Interviewer: The target is a lipocalin-like domain-containing protein from Aspergillus: MPSATGALSANFNNFTGKWNVEGYEAELHGNFSQSVENWQSDATLEYDNVQDLVGTFSVQSGPSYVGVLDISLTLTNQAGKQIKITGPLSSPISQRTPIAGQGSWSIRM

The starting antibody Fv, numbered sequentially along its heavy (H:) and light (L:) chains, is: VH: EVQLVESGGGLVQPGGSLRLSCAASGFTLYDYVMHWVRQAPGKGLEWVASIYPKKGRTSYADSVKGRFTISADTSKNTAYLQMNSLRAEDTAVYYCARNLSETYIIGVGNGMAYWGQGTLVTVSS VL: DIQMTQSPSSLSASVGDRVTITCRASQSNDGNKVAWYQQKPGKAPKLLIYSDDKLQSGVPSRFSGSRSGTDFTLTISSLQPEDFATYYCQQGWVGLRYTFGQGTKVELK

Predicted complex (target, then binder):
């Protein structure tokens, strides 16, 4: 599964991320269903095809969490394709929180 | 003030080669995604190839991949389509076109906002 | 490969009619935006609508575009004599790839 290293961060329920994917600048923005402590991660993006990094997505409840030392998000786009984001937190947070949400991609050259 | 002028069309035999030119004025070609789109007589539009000179990226329709090469000479503000191993089904009017804006963002949907008048390529024995 | 299917392939209408043309993508999500073009015989195509529903500068407001899932619609609210032409939809994909629909010819009844 192809992957790219980048950054993901959250302030309250707002999250933003950025990766260089096959020479494209892939950004995402979205909201979790609930607020969490602020955090930052040097996050890894795992994807099948760069074509999947477009449009709107949901953050899948169940597999997705913001943990004390790491994050793991499973995104599902409008075509049903899954994208996974994992990474360590730059600083710990108080407790692991299962999470859901939605957002959208903005991808450019 | 934006203008695109195609040239280089003509009659060619199957298996032959032809080079089309798209002379651009009123903007810097280096900054924009440029396209070749063709239309066979009595048929619809078919995208052929695209180039983004600033990022060094090109793309081709499957029907022409390996036979056609899109390129740009930014010093002449001109895009080209080198067509090799031509077939009868390549007979068409060939248009060059430019995206609406210089930023290539997937999801924004730029559209091909400026078009030339077209140049006819006829591939016939 | 990826297809845009327009319907109808042709239609007859009178001046003043409301005209609707539909494109359906064979594969799509909401990040693959659609544009609409008008073409008259012997002329280059003219951009009408971009990004699904945004009106290009200089295009009359009787033209509009919309999306519902994988179905995309161009509407002419009150057909004018200059609107008899062929209309094409077009979708863009990551990697500078594009697909046109086969066209819809709008003829005077």
């Amino acid at each position: 599964m192809p992957s790219a290293t980048g950054a993901l961060s959250a302030n309250f329920n707002n999250f933003t991320g950025k990766w260089n994917v096959e020479g494209y600048e892939a950004e995402l923005h979205g909201n979790f269903s609930q607020s969490v402590e602020n955090w930052q991660s040097d996050a890894t993006l795992e994807y099948d095809n760069v074509q999947d990094l477009v449009g709107t997505f949901s953050v899948q409840s169940g597999p997705s969490y913001v943990g004390v030392l790491d994050i793991s998000l499973t995104l599902t786009n409008q075509a049903g394709k899954q994208i996974k984001i994992t990474g360590p937190l730059s600083s710990p947070i108080s407790q692991r929180t299962p999470i859901a949400g939605q957002g959208s991609w903005s991808i450019r050259m | 003030e934006v203008q695109l002028v195609e040239s280089g069309g003509g009659l060619v035999q199957p298996g032959g080669s032809l080079r089309l030119s798209c002379a651009a004025s009123g903007f810097t070609l280096y900054d924009y995604v440029m396209h070749w789109v063709r239309q066979a007589p009595g048929k619809g539009l078919e995208w052929v190839a695209s180039i983004y000179p600033k990022k060094g990226r090109t793309s081709y329709a499957d029907s022409v991949k390996g036979r056609f090469t899109i390129s740009a000479d930014t010093s002449k503000n001109t895009a080209y389509l080198q067509m090799n191993s031509l077939r009868a089904e390549d007979t068409a009017v060939y248009y060059c076109a430019r995206n609406l804006s210089e930023t290539y963002i997937i999801g924004v949907g730029n559209g091909m906002a400026y078009w030339g008048q077209g140049t006819l390529v006829t591939v016939s024995s | 490969d990826i297809q845009m299917t327009q319907s109808p392939s042709s239609l007859s209408a009178s001046v003043g009619d409301r005209v609707t043309i539909t494109c359906r993508a064979s594969q799509s999500n909401d990040g693959n935006k659609v544009a609409w073009y008008q073409q008259k015989p012997g002329k280059a195509p003219k951009l009408l609508i971009y990004s699904d529903d945004k009106l290009q500068s200089g295009v009359p407001s009787r033209f509009s575009g919309s999306r519902s899932g994988t179905d995309f619609t161009l509407t002419i609210s009150s057909l004018q004599p200059e609107d008899f032409a062929t209309y094409y939809c077009q979708q863009g994909w990551v990697g500078l790839r594009y697909t046109f629909g086969q066209g819809t010819k709008v003829e005077l009844k």

Designer: Every structure and outcome here is computed, with predicted complexes judged at their interface, and none is measured.

Interviewer: The first candidate is L:N32→Y, in CDR-L1, where asparagine only grazes target V54. What happens?

Designer: It is predicted to bind more tightly and becomes the working design. Tyrosine rests against V54 and hydrogen-bonds to target Q51, including its backbone, while L:N29 gains a bond to the V54 backbone. The longer side chain probably bridges a gap asparagine could not.

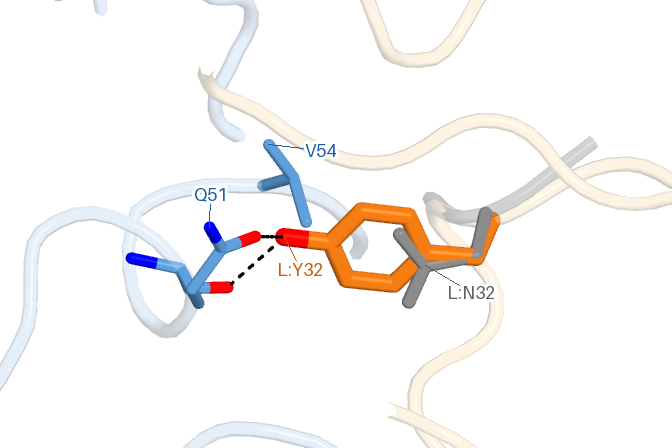
L:N32→Y beside target Q51 and V54, with the old side chain gray, the new one orange and the target blue. These views use one predicted model apiece and draw its polar contacts as dashes; some don't hold up in repeat predictions, and the text doesn't count them.

Interviewer: Next come H:I106→V, H:G107→Y, H:M112→F and L:W93→D. H:I106 touches target V54 and pairs backbones with target I107, L:W93 brushes target Q51, and the others have no stable contact.

Designer: Predicted binding is tighter again, so all four carry forward. H:V106 now meets target M109, and the other new residues make no lasting contact. The backbone bond to target Y24 passes from L:G95 to L:V94. The loops may settle differently, but no single substitution can take the credit.

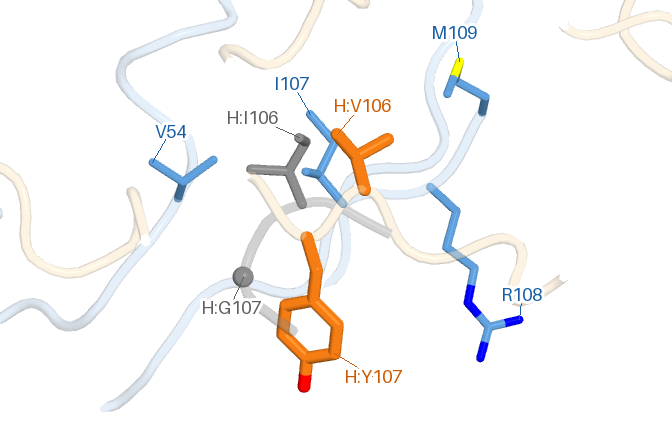
H:I106→V and H:G107→Y with target V54, I107, R108 and M109.

Interviewer: What about H:R57→G, H:Y104→F, L:N29→G and L:D30→W? H:R57 hydrogen-bonds to target G23 and Y24, H:Y104 leans on target R108, and the light-chain pair bond to target V54 and T56.

Designer: This candidate is predicted to bind much more weakly, with no reliable placement on the target. Glycine strips away two contacting side chains and tryptophan replaces a small acid, so several anchors probably go at once.

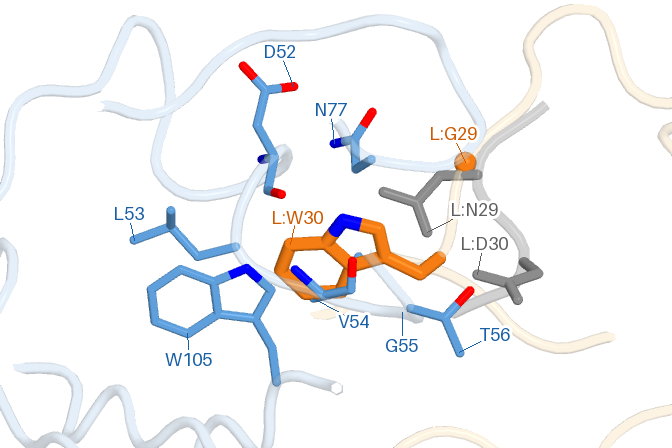
L:D30→W and L:N29→G, overlaid on the earlier pose near target V54, G55 and T56.

Interviewer: Take H:Y52→F, H:R57→P, H:I105→K and L:G95→Q. The originals touch target M109, G23/Y24/M109, R108 and, faintly, Y24/Q51, respectively.

Designer: Far weaker binding is predicted, and the complex is uncertain. Proline cannot supply arginine's hydrogen bonds, and lysine puts a positive charge near R108. Either could contribute.

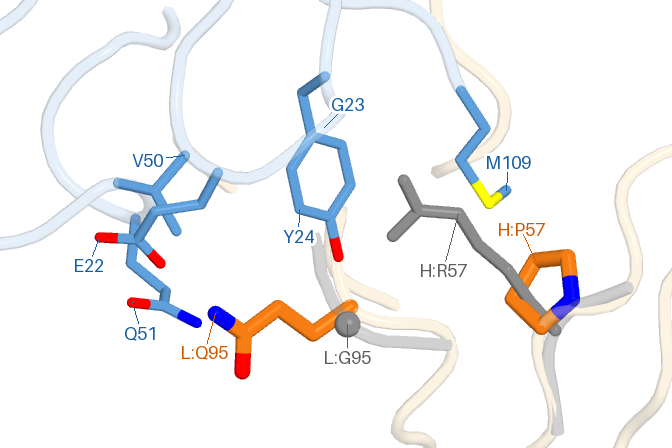
H:R57→P and L:G95→Q, overlaid on the earlier pose near target G23, Y24 and Q51.

Interviewer: And H:K55→G, H:R57→G, H:V106→A and L:N29→D? All three heavy-chain residues contact target M109, H:K55 also bonding to its backbone, while L:N29 bonds to the target V54 backbone.

Designer: It is expected to bind much more weakly, and no dependable pose emerges. Shrinking three side chains together plausibly leaves M109 poorly covered.

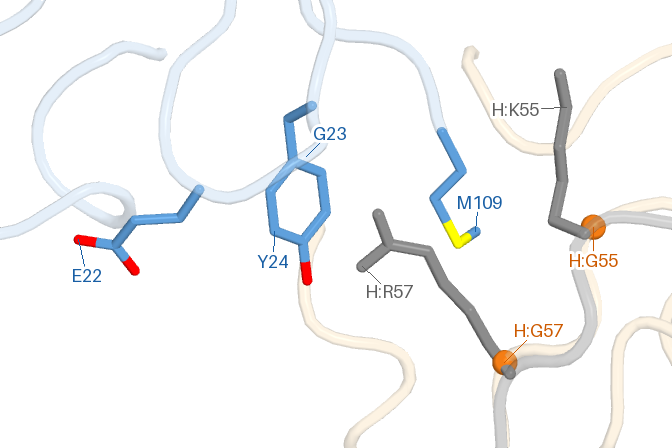
H:R57→G and H:K55→G, overlaid on the earlier pose near target G23, Y24 and M109.

Interviewer: Now H:N99→L, H:V106→W, H:G109→E and H:N110→D, all in CDR-H3. Only H:V106 has a steady contact, with target M109.

Designer: This one is predicted to bind more tightly and takes over as the working design. None of the new residues holds the target steadily. H:Y107 now lies against M109, and H:K55 loses its backbone bond there. A reshaped loop is possible, but the contacts don't settle the cause.

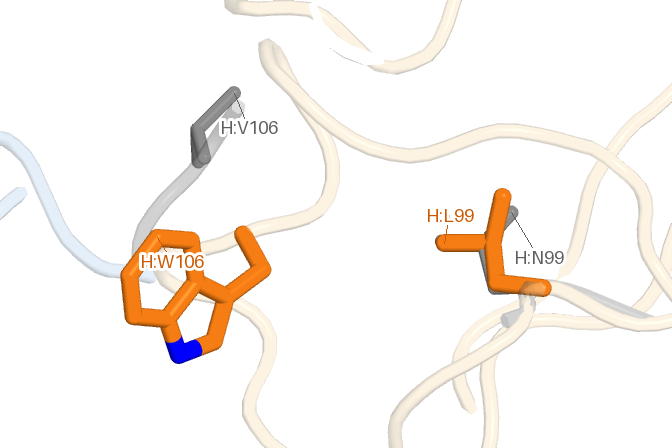
H:V106→W and H:N99→L, with the old binder overlaid on the new pose and no target residue close enough to draw.

Interviewer: How does H:Y104→H fare alone? The tyrosine skims target R108 and M109.

Designer: It is predicted to bind about as tightly, and the working design stays. Histidine still skims R108, suggesting that this position contributes little.

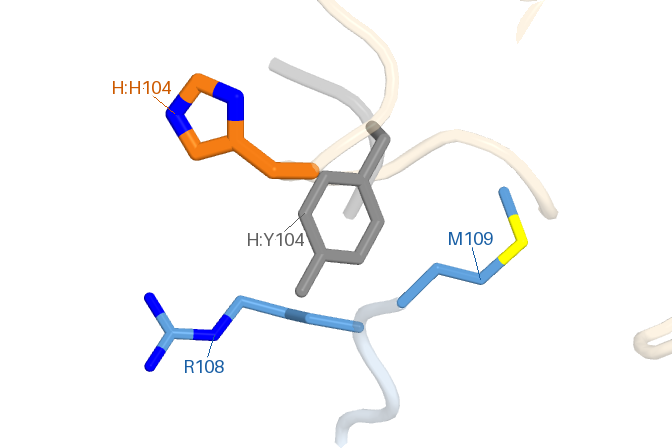
H:Y104→H beside target R108 and M109.

Interviewer: Then L:Y32→L, where tyrosine bonds to the target Q51 backbone and rests against target V54?

Designer: The prediction is much weaker binding. Leucine keeps the V54 contact but has no polar group for Q51, and L:N29 loses its bond to the V54 backbone. Hydrophobic contact alone appears insufficient here.

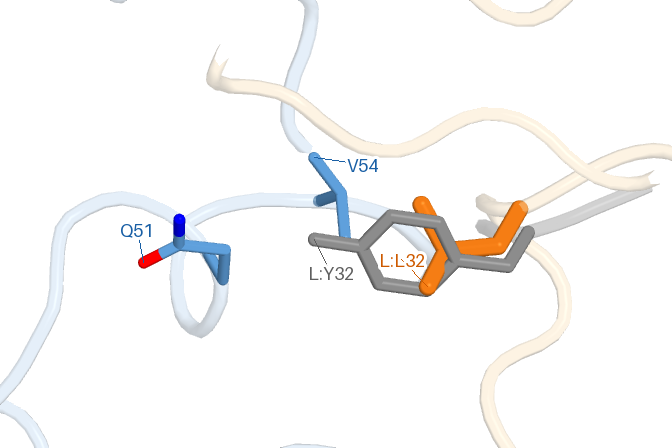
L:Y32→L beside target Q51 and V54.

Interviewer: Consider H:Y52→I, H:Y104→G, L:S28→F and L:G31→A. H:Y52 sits against target M109. The others only brush the target, at R108/M109, Q78/A79 and V54/G55, respectively.

Designer: They are predicted to bind far more weakly together, without a trustworthy pose. Losing the ring beside M109 or crowding CDR-L1 could explain it, but the effects can't be separated.

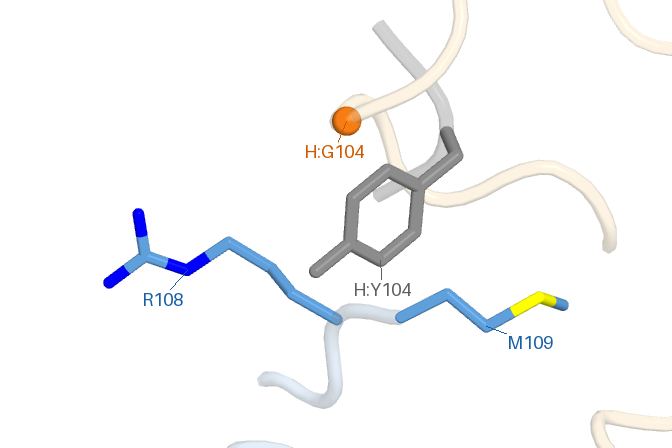
H:Y104→G, overlaid on the earlier pose near target R108 and M109.

Interviewer: What of H:Y107→I, L:N29→I, L:Y32→V and L:V94→W? H:Y107 meets target M109, the CDR-L1 pair bond to the target V54 and Q51 backbones, and L:V94 nestles among target Y24, Q51 and I107.

Designer: Modelled binding is much weaker, and the placement is unresolved. Isoleucine and valine cannot make those side-chain hydrogen bonds, and tryptophan may be too large for valine's niche.

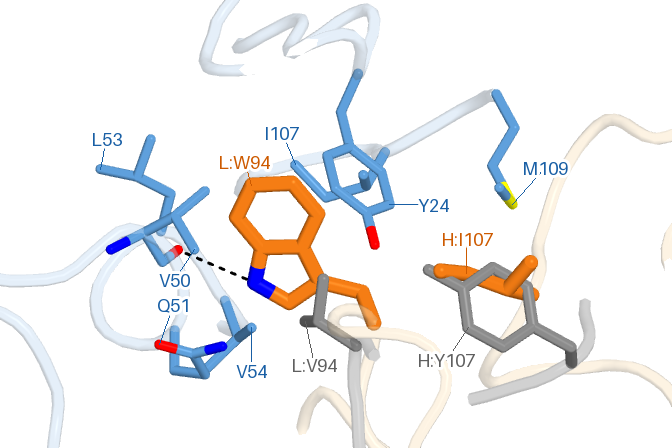
L:V94→W and H:Y107→I with target Y24, Q51, I107 and M109.

Interviewer: Suppose the only substitution is L:D30→E. Aspartate hydrogen-bonds to both the side chain and backbone of target T56, and touches target Q78.

Designer: That is predicted to bind much more weakly. Glutamate bonds to Q78 instead and lets go of T56. The charge is unchanged, so the extra carbon probably spoils the fit to T56.

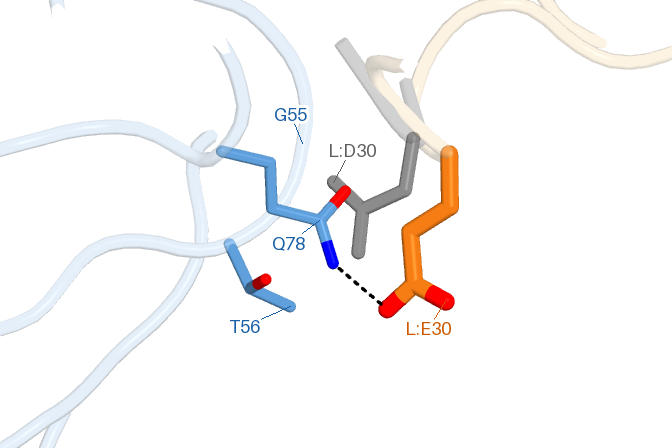
L:D30→E beside target G55, T56 and Q78.

Interviewer: Another candidate has H:K55→F, H:R57→V, H:I105→V and L:Y32→Q. H:K55 and H:R57 flank target M109, H:R57 bonds to target Y24, H:I105 grazes target I107 and R108, and L:Y32 bonds to target Q51.

Designer: It should bind far more weakly, according to the prediction, which finds no convincing pose. Valine cannot make the Y24 bond, and glutamine lacks tyrosine's ring, so both chains may lose their grip.

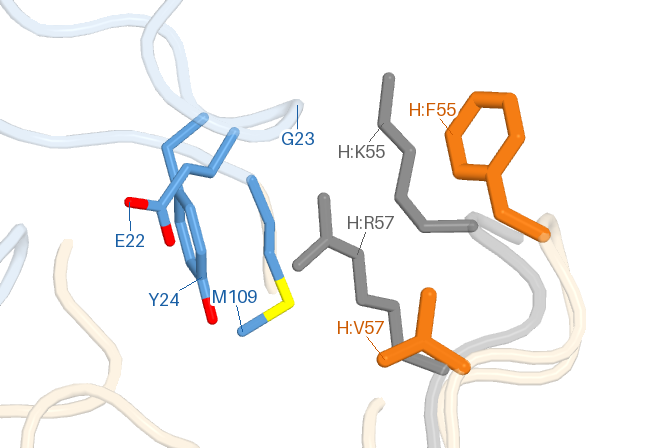
H:R57→V and H:K55→F, overlaid on the earlier pose near target Y24 and M109.

Interviewer: How about H:Y104→R, L:D30→R, L:Y32→W and L:V94→I? H:Y104 is marginal, while the light-chain residues hold target T56, Q51/V54 and Y24/Q51/I107, respectively.

Designer: Much weaker binding is expected, with no clear docking position. A long, positive arginine seems a poor replacement for the aspartate at T56, though the larger residues at L:32 and L:94 may also interfere.

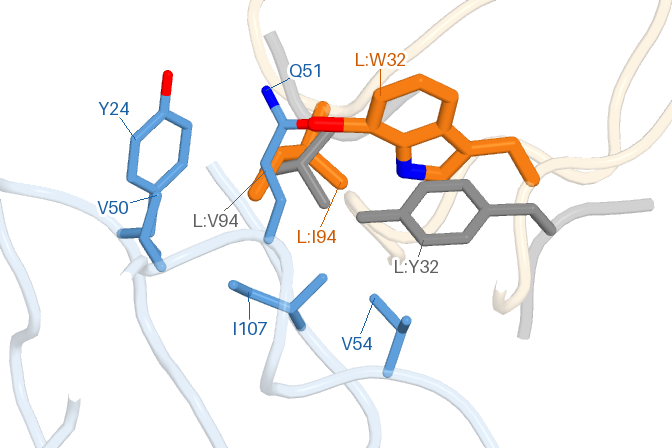
L:V94→I and L:Y32→W with target Y24, Q51, V54 and I107.

Interviewer: Next are H:R57→N, H:I105→Y, H:Y107→E and L:N29→V. H:R57 bonds to target Y24, H:I105 brushes target I107 and R108, H:Y107 touches target M109, and L:N29 bonds to the target V54 backbone.

Designer: The candidate is predicted to bind much more weakly. It does gain contacts: H:E107 bonds to target S106 and I107, H:Y105 lies against R108, and H:W106 engages V54 and I107. But H:N57 no longer reaches Y24, L:V29 touches V54 without bonding, and H:E107 leaves M109. The gains apparently cannot offset those losses.

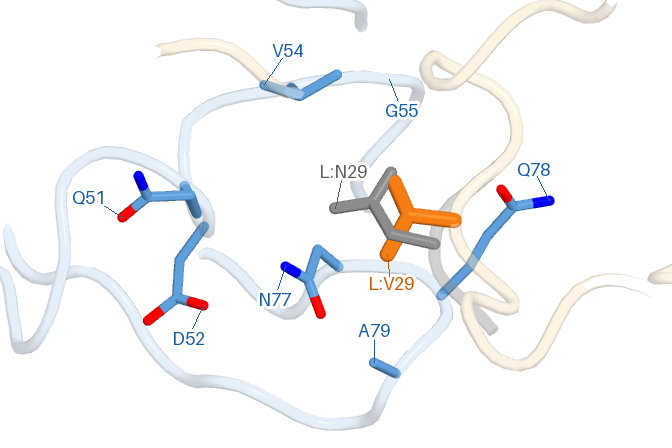
L:N29→V near target V54, G55 and Q78.

Interviewer: What follows from H:Y104→K, L:D30→N, L:G31→T and L:Y32→E? H:Y104 and L:G31 only graze the target, while L:D30 and L:Y32 bond to target T56 and Q51.

Designer: Predicted binding is far weaker, and the pose is indeterminate. Asparagine removes the charge facing T56 and glutamate removes the ring against target V54, so disruption of CDR-L1 is a reasonable guess.

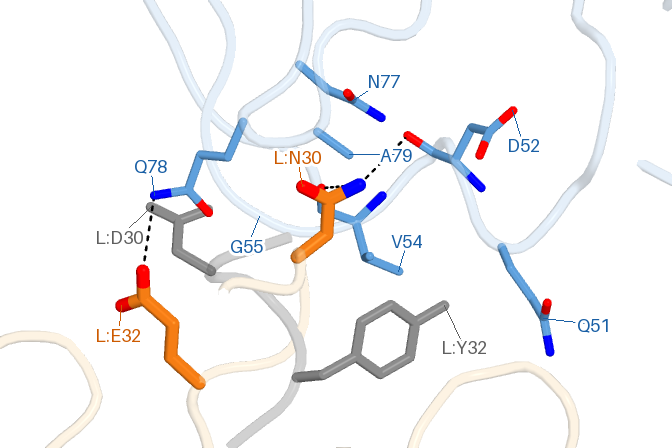
L:D30→N and L:Y32→E near target Q51, V54 and Q78.

Interviewer: And H:Y104→K by itself, replacing that light touch on target R108 and M109?

Designer: Predicted binding is essentially unchanged, so the working design stands. Lysine still brushes R108. That points to the CDR-L1 substitutions as the source of the previous candidate's drop.

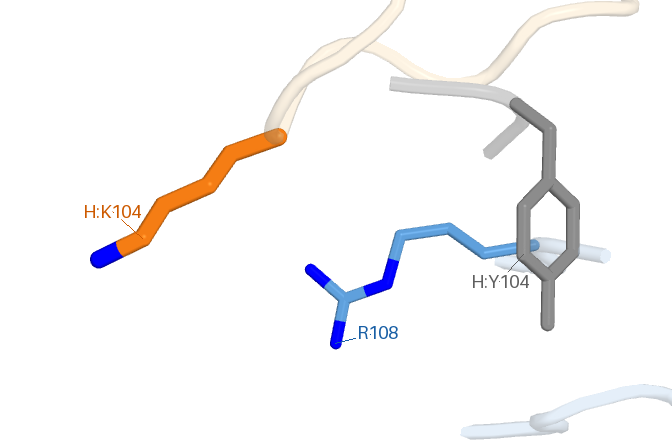
H:Y104→K beside target R108, with the old binder overlaid on the new pose.

Interviewer: What about L:D30→L, at the aspartate that bonds to target T56 and touches target Q78?

Designer: It is predicted to bind much more weakly. Leucine keeps Q78 but loses T56, and L:N29 no longer rests against target V54. Taken with glutamate, this suggests the site needs both short reach and hydrogen-bond acceptors.

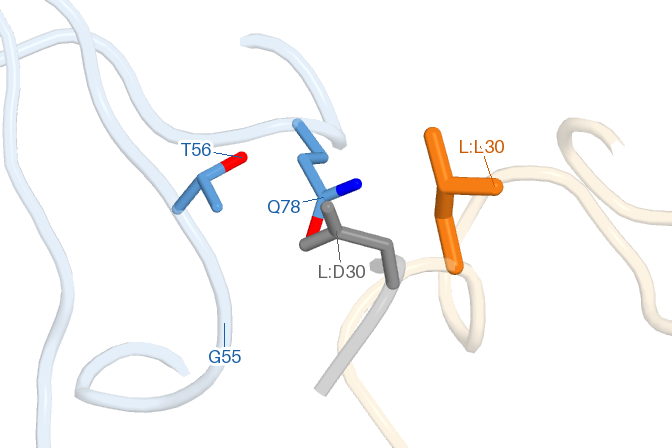
L:D30→L beside target G55, T56 and Q78.

Interviewer: Which design is best overall?

Designer: The sixth candidate, predicted to bind much more tightly than the start, with a confidently modelled interface. Its net substitutions are H:N99→L, H:I106→W, H:G107→Y, H:G109→E, H:N110→D, H:M112→F, L:N32→Y and L:W93→D.

Its sequence is: VH: EVQLVESGGGLVQPGGSLRLSCAASGFTLYDYVMHWVRQAPGKGLEWVASIYPKKGRTSYADSVKGRFTISADTSKNTAYLQMNSLRAEDTAVYYCARLLSETYIWYVEDGFAYWGQGTLVTVSS VL: DIQMTQSPSSLSASVGDRVTITCRASQSNDGYKVAWYQQKPGKAPKLLIYSDDKLQSGVPSRFSGSRSGTDFTLTISSLQPEDFATYYCQQGDVGLRYTFGQGTKVELK

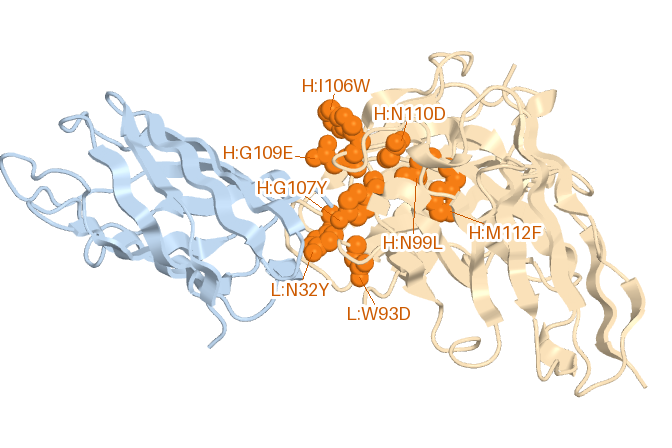
The final complex, with the target pale blue, the binder pale orange and side chains that differ from the start as orange spheres.

Interviewer: What does this target want from a binder?

Designer: The predictions most clearly favor two CDR-L1 residues: a short aspartate at L:30 bonding to target T56, and a tyrosine at L:32 that covers target V54 while bonding to target Q51. Avoid lengthening the aspartate or putting leucine at either position.

The model also favors L:N29 bonding to the V54 backbone, a compact L:V94 among target Y24, Q51 and I107, and a long hydrogen-bond donor, H:R57, reaching Y24. Target M109 is enclosed by the rings and hydrocarbon portions of H:Y52, H:K55, H:R57, H:Y107 and L:L96. Support for these is less direct, since none was changed alone.

H:104 tolerates histidine or lysine without predicted gain. Elsewhere, the predictions favor preserving the hydrogen bonds to Y24, Q51, V54 and T56 over trading them for new contacts.